# Mutating an antibody Fv against an OmpR family regulator

The target is a DNA-binding response regulator of the OmpR family from Mucilaginibacter.

Target sequence: MKRVLILDNDPGVLDVMQEALSYEGFDVVGVEEANNLDALIADYQPHLLMMDFALNGTDGGKLCQQLKTNAKTSRLPIIIISAYSNKGFVPGSYGCNDFITKPFDLYDLIARIKVLVGQVIEKPMGFGERPDAM

Starting Fv, with its heavy chain (HC) and light chain (LC) each numbered sequentially: VH: QVQLVQSGAEVKKPGASVKVSCKASGYTDTYHTFHWVRQAPGQGLEWMGRILVEVNEIKYAPRLQDRVTMTRDTSTSTVYMELSSLRSEDTAVYYCARWDFSLDTKTVYWGQGTTVTVSS VL: DVVMTQSPLSLPVTLGQPASISCKSSQSLLNIYGDNNLNWFQQRPGQSPRRLIYEASNRDSGVPDRFSGSGSGTDFTLKISRVEAEDVGVYYCMQTLETPHTFGQGTRLEIK

Predicted complex (target, then binder):
């Protein structure tokens, strides 16, 4: 079972994402703050980190750069989620594996997650295999 | 240096519950994963579950998930395992273990074990 | 569940001689970081377990260098280059890639 770690300071986003990804067969852990993120990554061993750019106390772009320059975490796929209006956000500049601008399509996000964790998305989806709508 | 001190031995009747505590001392402030592992007399090790304390994320062994509850008290650096509806086959030594992960070191500390005896 | 199979289950060894324990998993234990999520534990009589090896081949702090781990994917080996009297006990492999985490059955090492 693939593990997804979500870092977003909005508990409503965490709840929705946890439900949607769990339906798709992922194990999911959501956190609101980046405190001790290194230890959480080492213990949980996520296959993907999804993080909001606008985080309390630290921007997600800087955090992504730190993780990507550390040899022990540089292989972790990272998706940054941001509104274009977030101050200081520059798409494609943080070393992340993908980025998604708000507003976004949940099915598109799930498909991007599946590609980055190495799940094959080329197989046709049958009836009843679609994720639930947000 | 981290030490894990578990609560004392218990004798229980079938159908009762037991709650075992595991208190970390000597180092109290980092992100940790606690595992519970039991060992019946003369038997191997059986993983019961784990708790990611910082985020209160818990996984139980499927064989036990209906009867086991794991909790934490971050203010006292203590984790708990409660096993309900006890049977004679639950007689075992119960260990807590703490996986202290950092990007530089990976260390496992074990508690001393708690003997739980279930007898009529 | 990932099944962990150890062999032999009983291992009598002459003092000073090498010992080797095999552990096989029902699926690959490699994670995305290229690490094997395979641990080796020693349990001396009457004691709590002690980790010897993590990530298949890394010795824990304070573990003598006569202990070594090797293998990748599904096949792993613990070796003791020269068995000492203090090495008596039961040895377990454990996978930590997936929950439920699972142990091998144990290998009892005895001095003959």
């Amino acid at each position: 079972m693939k593990r997804v770690l979500i870092l977003d300071n909005d508990p409503g986003v965490l709840d929705v994402m946890q439900e949607a990804l769990s339906y798709e067969g992922f194990d999911v852990v959501g956190v609101e703050e980046a405190n001790n993120l290194d230890a959480l990554i080492a213990d949980y061993q996520p296959h993907l980190l999804m993080m909001d750019f606008a985080l309390n106390g630290t921007d997600g772009g800087k955090l992504c750069q730190q993780l990507k320059t550390n040899a022990k975490t540089s292989r972790l796929p990272i998706i940054i989620i941001s509104a274009y209006s977030n101050k200081g956000f520059v798409p494609g500049s943080y070393g992340c594996n993908d980025f998604i601008t708000k507003p976004f399509d949940l099915y598109d996000l799930i498909a991007r997650i599946k590609v980055l964790v190495g799940q094959v998305i080329e197989k046709p989806m049958g009836f009843g295999e679609r994720p639930d709508a947000m | 240096q981290v030490q894990l001190v578990q609560s004392g031995a218990e004798v229980k009747k079938p159908g009762a519950s037991v709650k075992v505590s595991c208190k970390a001392s000597g180092y109290t402030d980092t992100y940790h994963t606690f595992h519970w592992v039991r060992q019946a007399p003369g038997q191997g090790l059986e993983w019961m579950g784990r708790i990611l304390v910082e985020v209160n994320e818990i996984k139980y062994a499927p064989r036990l998930q209906d009867r086991v509850t794991m909790t934490r008290d971050t203010s006292t650096s203590t984790v708990y395992m409660e096993l309900s509806s006890l049977r004679s086959e639950d007689t075992a030594v119960y260990y807590c273990a703490r996986w202290d992960f950092s990007l530089d070191t990976k260390t496992v500390y074990w508690g001393q074990g708690t003997t739980v005896t279930v007898s009529s | 569940d990932v099944v962990m199979t150890q062999s032999p289950l009983s291992l009598p060894v002459t003092l000073g001689q090498p010992a080797s324990i095999s552990c096989k998993s029902s699926q690959s234990l490699l994670n995305i970081y290229g690490d094997n999520n395979l641990n080796w534990f020693q349990q001396r009589p009457g004691q709590s377990p002690r980790r010897l090896i993590y990530e298949a081949s890394n010795r824990d702090s304070g573990v003598p260098d006569r202990f070594s781990g090797s293998g990748s994917g599904t096949d792993f080996t613990l070796k003791i280059s020269r068995v000492e009297a203090e090495d008596v006990g039961v040895y377990y492999c454990m996978q930590t890639l997936e929950t439920p985490h699972t142990f091998g059955q144990g290998t009892r090492l005895e001095i003959k």

All structures and binding outcomes here are computed predictions, not measurements.

## 1. LC tyrosine 33 to glutamine

LC Tyr33, in CDR-L1, hydrogen-bonds to the backbone of target Pro46 and rests against Leu76. Would swapping the starting design, our first baseline, for a glutamine candidate improve predicted binding?

Result: No, it is a lateral change, and the baseline stays. Glutamine lies against target Lys72, Thr73 and Arg75 and hydrogen-bonds to the backbone from Thr73 to Arg75, while LC Asp35 gains a salt bridge to target Lys72. These new polar contacts may compensate for those lost.

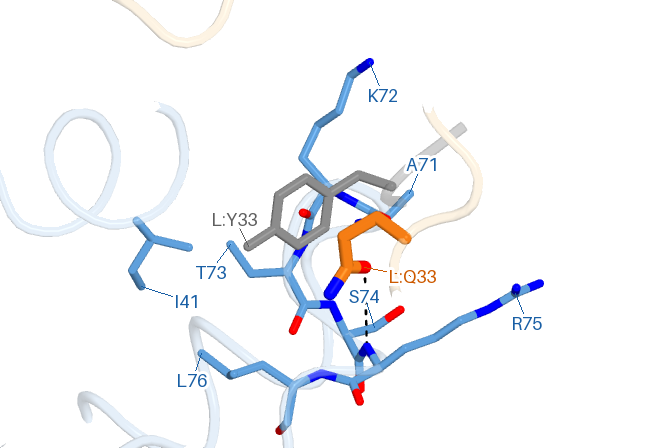
LC tyrosine 33 (gray) to glutamine (orange), with target residues in blue, including Lys72, Thr73, Arg75 and Leu76. In every panel, a dashed line is a polar contact in that particular model; the text follows the consensus of the predictions, so the two can differ.

## 2. HC leucine 103 to isoleucine

HC Leu103, in CDR-H3, lies against target Asp38. Does isoleucine here improve or worsen predicted binding?

Result: Neither; it looks neutral, and leucine stays. Isoleucine makes no consistent contact with the target, which suggests that the contact with Asp38 contributes little.

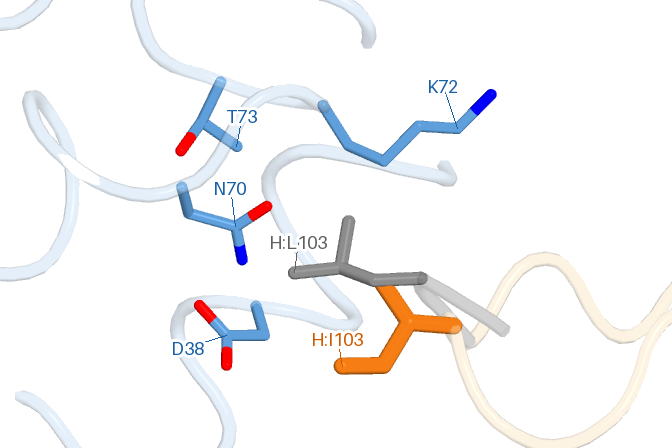
HC leucine 103 to isoleucine, with target Asp38, Asn70, Lys72 and Thr73.

## 3. HC lysine 59 to histidine

HC Lys59, in CDR-H2, forms a salt bridge with Asp27 on a target strand. What do you predict histidine does to complex formation?

Result: Complex formation is predicted to be essentially unaffected, so lysine remains. Histidine hydrogen-bonds to the same aspartate, and one polar partner apparently serves about as well as the other.

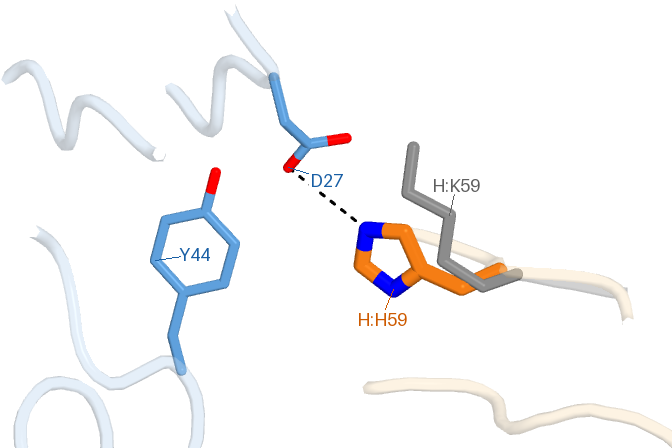
HC lysine 59 to histidine, with target Asp27 and Tyr44.

## 4. HC glutamate 57 to histidine

HC Glu57, also in CDR-H2, touches target Val29 and sits close to Asp27, another negative residue. Could you say whether histidine improves the modelled affinity?

Result: Yes, modelled affinity improves greatly, and this candidate becomes the baseline. Histidine keeps the contact with target Val29 and hydrogen-bonds to Asp27. The likely reason for the gain is that one mutation does two jobs: it removes repulsion between two carboxylates and supplies a partner for the one that remains.

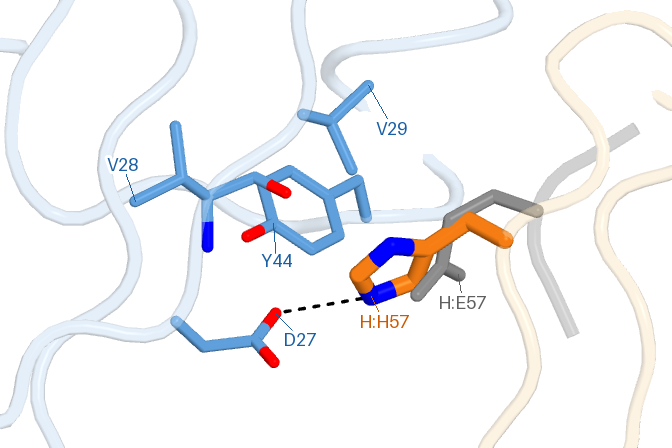
HC glutamate 57 to histidine, with target Asp27, Val28, Val29 and Tyr44.

## 5. HC serine 102 to threonine

HC Ser102, in CDR-H3, only grazes Ala39 on a target helix. Does the threonine candidate lose predicted affinity?

Result: No, predicted affinity is preserved, and the baseline is unchanged. Threonine brushes target Ala42 instead. With so little contact either way, its extra methyl group probably has little to act on.

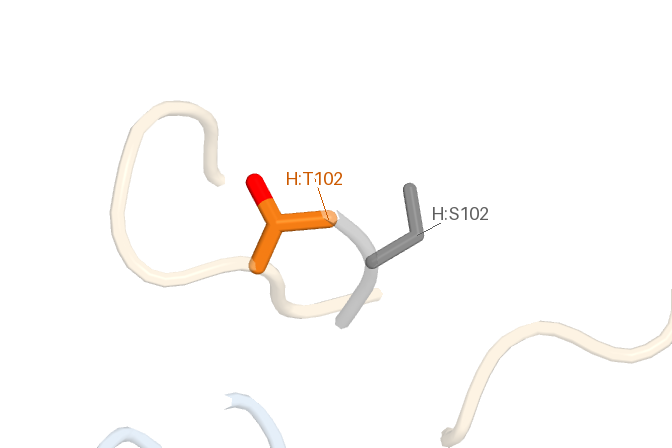
HC serine 102 to threonine, with no target residue near enough to be drawn.

## 6. HC threonine 33 to lysine

HC Thr33, in CDR-H1, hydrogen-bonds to Asp43 on the target helix. Is the lysine candidate expected to be a worse binder than the baseline?

Result: Yes, it is predicted to bind worse and is set aside. Lysine hydrogen-bonds to the backbone of target Asp43 without forming a salt bridge. HC Tyr31 and HC Phe101 both lose their packing against that aspartate, although Phe101 picks up target Asp38. The long side chain probably crowds its neighbours, however suitable its charge appears.

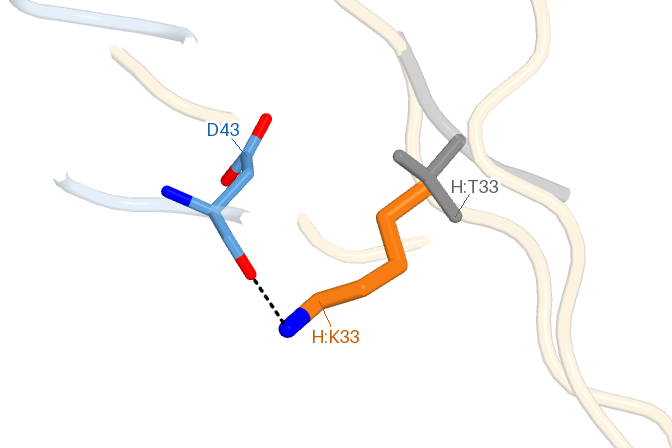
HC threonine 33 to lysine, with target Asp43.

## 7. LC asparagine 31 to glutamine

LC Asn31, in CDR-L1, hydrogen-bonds to target Gln45, in the loop following the helix. Would trading the baseline for the glutamine candidate improve predicted binding?

Result: No, it is a predicted setback, and asparagine stays. Glutamine makes only glancing contact with target Gln45, and LC Tyr33 loses a contact with target Thr73. The amide is the same, but one extra methylene seems to put it out of position for the hydrogen bond.

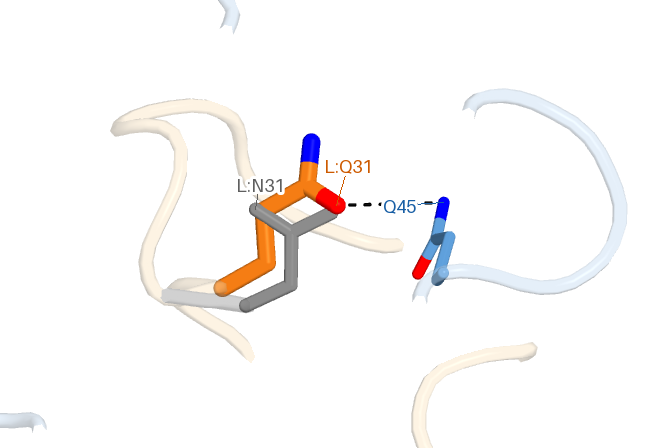
LC asparagine 31 to glutamine, with target Gln45.

## 8. HC valine 55 to serine

HC Val55, in CDR-H2, sits against Val29 on the target strand. Can you tell whether serine improves or worsens computed binding?

Result: It worsens computed binding, so valine is kept. Serine only skims target Val29 and Gly30. A small polar side chain is probably a poor substitute in a hydrophobic contact between two valines.

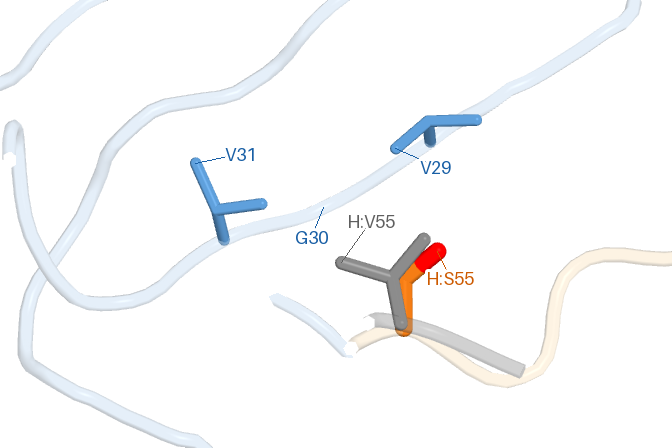
HC valine 55 to serine, with target Val29, Gly30 and Val31.

## 9. HC leucine 52 to tryptophan

HC Leu52, in CDR-H2, leans on Tyr44 at the end of the target helix. How would you expect tryptophan to affect complex formation?

Result: It is predicted to leave complex formation about the same, and leucine remains. Tryptophan still meets target Tyr44 and adds a hydrogen bond to Asp43. HC Arg50 gains a salt bridge to that aspartate, and HC Val55 reaches target Val31 and Leu40.

However, HC Thr33 loses its bond to target Asp43, HC Phe101 leaves target Ala42, and LC Tyr33 leaves target Thr73. The gains and losses plausibly cancel.

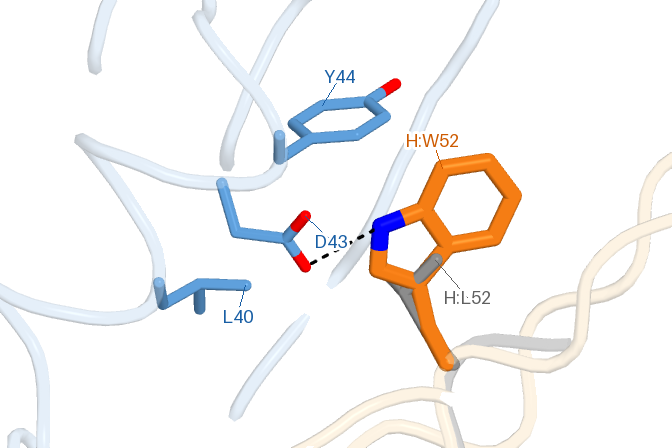
HC leucine 52 to tryptophan, with target Leu40, Asp43 and Tyr44.

## 10. HC threonine 33 to arginine

In the baseline, HC Thr33 still hydrogen-bonds to target Asp43. Would you say that arginine improves the predicted affinity?

Result: No, predicted affinity drops, and the baseline stands. Arginine lies against target Asp43, bonds to its backbone and forms a salt bridge with it, but HC Tyr31 loses its packing there, just as with lysine. A long side chain here seems to cost more than charge pairing repays.

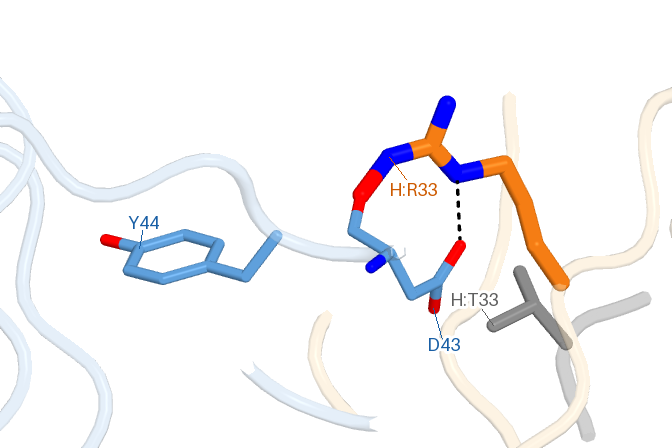
HC threonine 33 to arginine, with target Asp43 and Tyr44.

## 11. LC tyrosine 33 to valine

In the current baseline, LC Tyr33 nestles among target Ile41, Gln45, Thr73 and Leu76 and hydrogen-bonds to the Pro46 backbone. Does the valine candidate lose modelled affinity?

Result: Yes, the modelled loss is large, and tyrosine stays. Valine contacts target Lys72, Thr73, Arg75 and Leu76, but not Ile41, Gln45 or Pro46. LC Asp35 gains a salt bridge to target Lys72, while HC Tyr31 loses its packing on target Asp43. Valine is probably too short to fill the ring's place, and its side chain cannot hydrogen-bond.

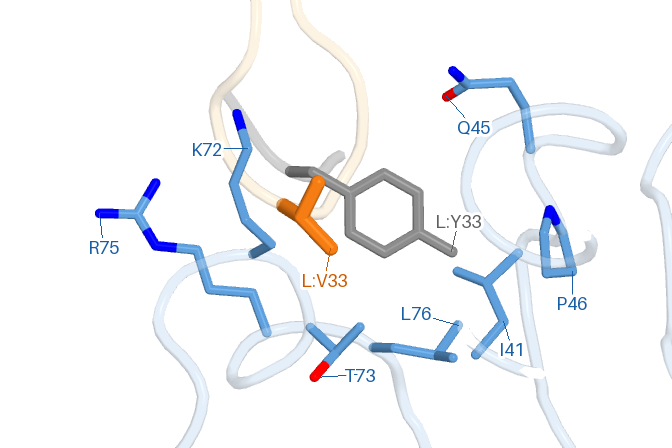
LC tyrosine 33 to valine, with target residues including Ile41, Gln45, Pro46 and Leu76.

## 12. HC valine 55 to asparagine

The partner of HC Val55 is still target Val29. With asparagine here, is the candidate predicted to be a worse binder than the baseline?

Result: Yes, it is predicted to bind worse, so valine stays. Asparagine keeps contact with target Val29, but HC Leu52 comes away from target Tyr44. Taken with serine, this suggests that the position needs a nonpolar surface and that contact alone is not enough.

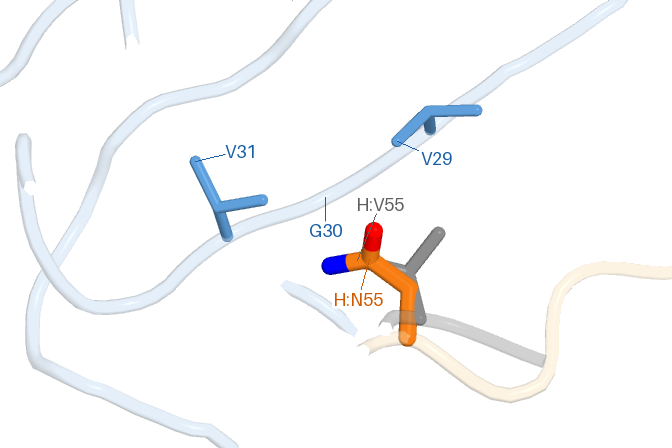
HC valine 55 to asparagine, with target Val29, Gly30 and Val31.

## 13. LC tyrosine 33 to isoleucine

LC Tyr33 retains its bond to the target Pro46 backbone and its contacts with Ile41, Gln45, Thr73 and Leu76. Would replacing the baseline with the isoleucine candidate improve predicted binding?

Result: No, it is a large predicted setback and is not kept. Isoleucine rests only on target Lys72, which again forms a salt bridge with LC Asp35. Both aliphatic replacements fare badly, whereas glutamine holds level in the starting design. A side chain that can reach and hydrogen-bond to the target backbone appears to matter more than hydrophobicity alone.

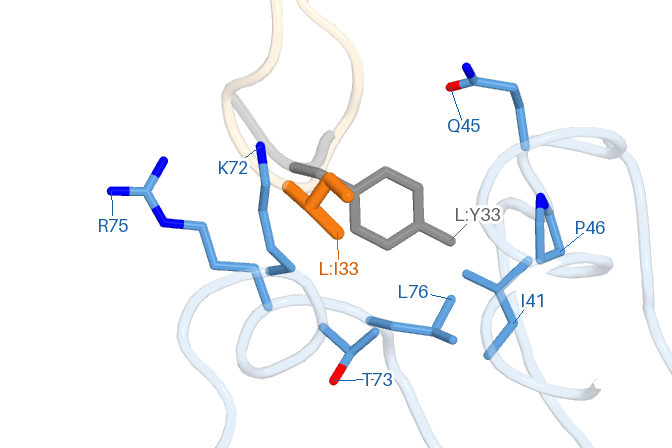
LC tyrosine 33 to isoleucine, with target residues including Ile41, Pro46, Lys72 and Leu76.

## 14. LC leucine 97 to aspartate

LC Leu97, in CDR-L3, has only faint contact with target Arg3 and Gln45. Does aspartate improve or worsen computed binding?

Result: It improves computed binding and joins HC His57 in the baseline. LC Asp97 hydrogen-bonds through its own backbone to target Arg3. Meanwhile, LC Glu98 loses its salt bridge to that arginine, and LC Tyr33 loses contact with target Thr73. A negative charge may suit the arginine's surroundings, but the contacts do not clearly explain the gain.

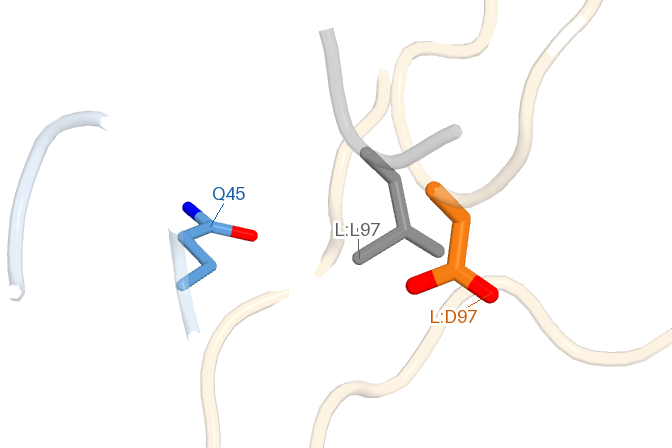
LC leucine 97 to aspartate, with target Gln45.

## 15. HC phenylalanine 101 to tyrosine

HC Phe101, in CDR-H3, lies against Ala42 and Asp43 on the target helix. What is your prediction for complex formation with tyrosine?

Result: Complex formation is predicted to be much the same, and phenylalanine stays. Tyrosine touches the same residues, so the ring probably does the work and the hydroxyl adds little.

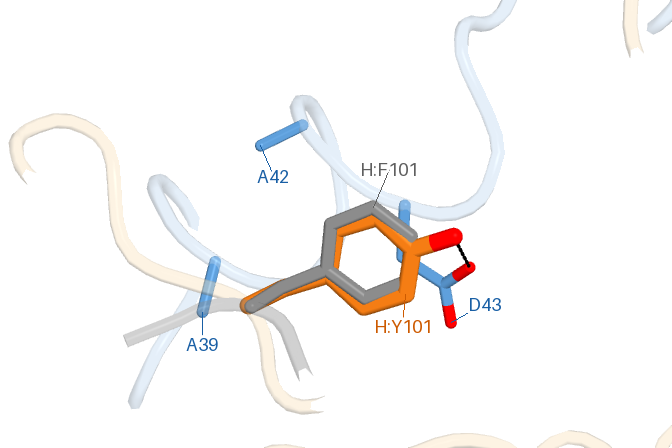
HC phenylalanine 101 to tyrosine, with target Ala39, Ala42 and Asp43.

## 16. HC threonine 33 to serine

HC Thr33 continues to hydrogen-bond to target Asp43. Could you say whether serine improves the predicted affinity?

Result: Yes, predicted affinity improves, and serine enters the baseline. It keeps the bond to target Asp43, and HC Tyr31 adds one of its own. HC Glu54 gains a hydrogen bond to target Asn36, and HC Phe101 reaches target Ala39. Dropping the methyl while keeping the hydroxyl may let the neighbours settle against the helix, which fits the crowding inferred for lysine and arginine.

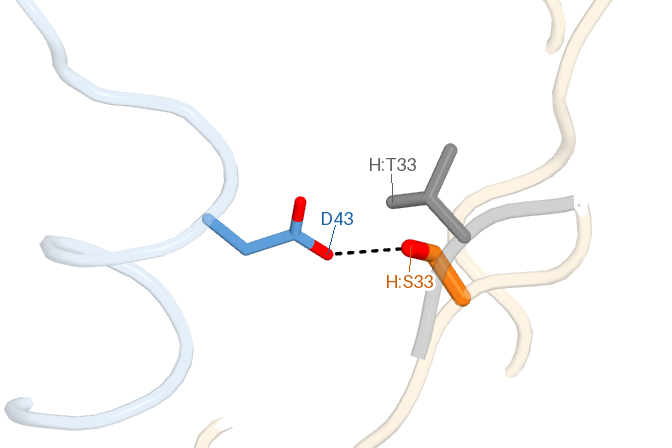
HC threonine 33 to serine, with target Asp43.

## The final design and what the target wants

The best design carries three mutations: HC glutamate 57 to histidine, LC leucine 97 to aspartate and HC threonine 33 to serine. It is predicted to bind far better than the start, and its interface is modelled with confidence.

Final sequence: VH: QVQLVQSGAEVKKPGASVKVSCKASGYTDTYHSFHWVRQAPGQGLEWMGRILVEVNHIKYAPRLQDRVTMTRDTSTSTVYMELSSLRSEDTAVYYCARWDFSLDTKTVYWGQGTTVTVSS VL: DVVMTQSPLSLPVTLGQPASISCKSSQSLLNIYGDNNLNWFQQRPGQSPRRLIYEASNRDSGVPDRFSGSGSGTDFTLKISRVEAEDVGVYYCMQTDETPHTFGQGTRLEIK

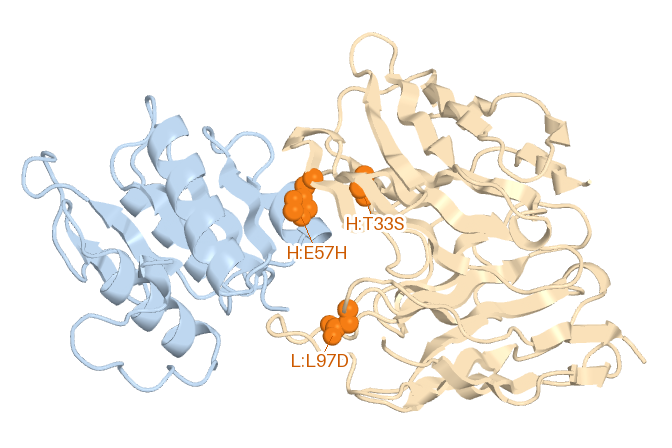
The whole final complex, with the target pale blue, the binder pale orange and the side chains that differ from the start as orange spheres.

At the target helix, the predictions favor a small hydroxyl side chain at HC 33 bonding to target Asp43, with the rings of HC Tyr31 and HC Phe101 alongside. Along the strand, they favor neutral or positive partners for target Asp27 at HC 57 and HC 59, and nonpolar valine at HC 55 against target Val29.

In the light chain, they favor asparagine at LC 31, which shares target Gln45 with LC Asn37, and a side chain at LC 33 that hydrogen-bonds to the target backbone, as tyrosine does. Aspartate is preferred to leucine at LC 97, near target Arg3, for less certain reasons.

HC 52 and HC 101 to 103 tolerate the replacements tried, without predicted gain. The choices to avoid, by these predictions, are an acid at HC 57, long basic residues at HC 33, polar residues at HC 55, a longer amide at LC 31 and branched aliphatic residues at LC 33.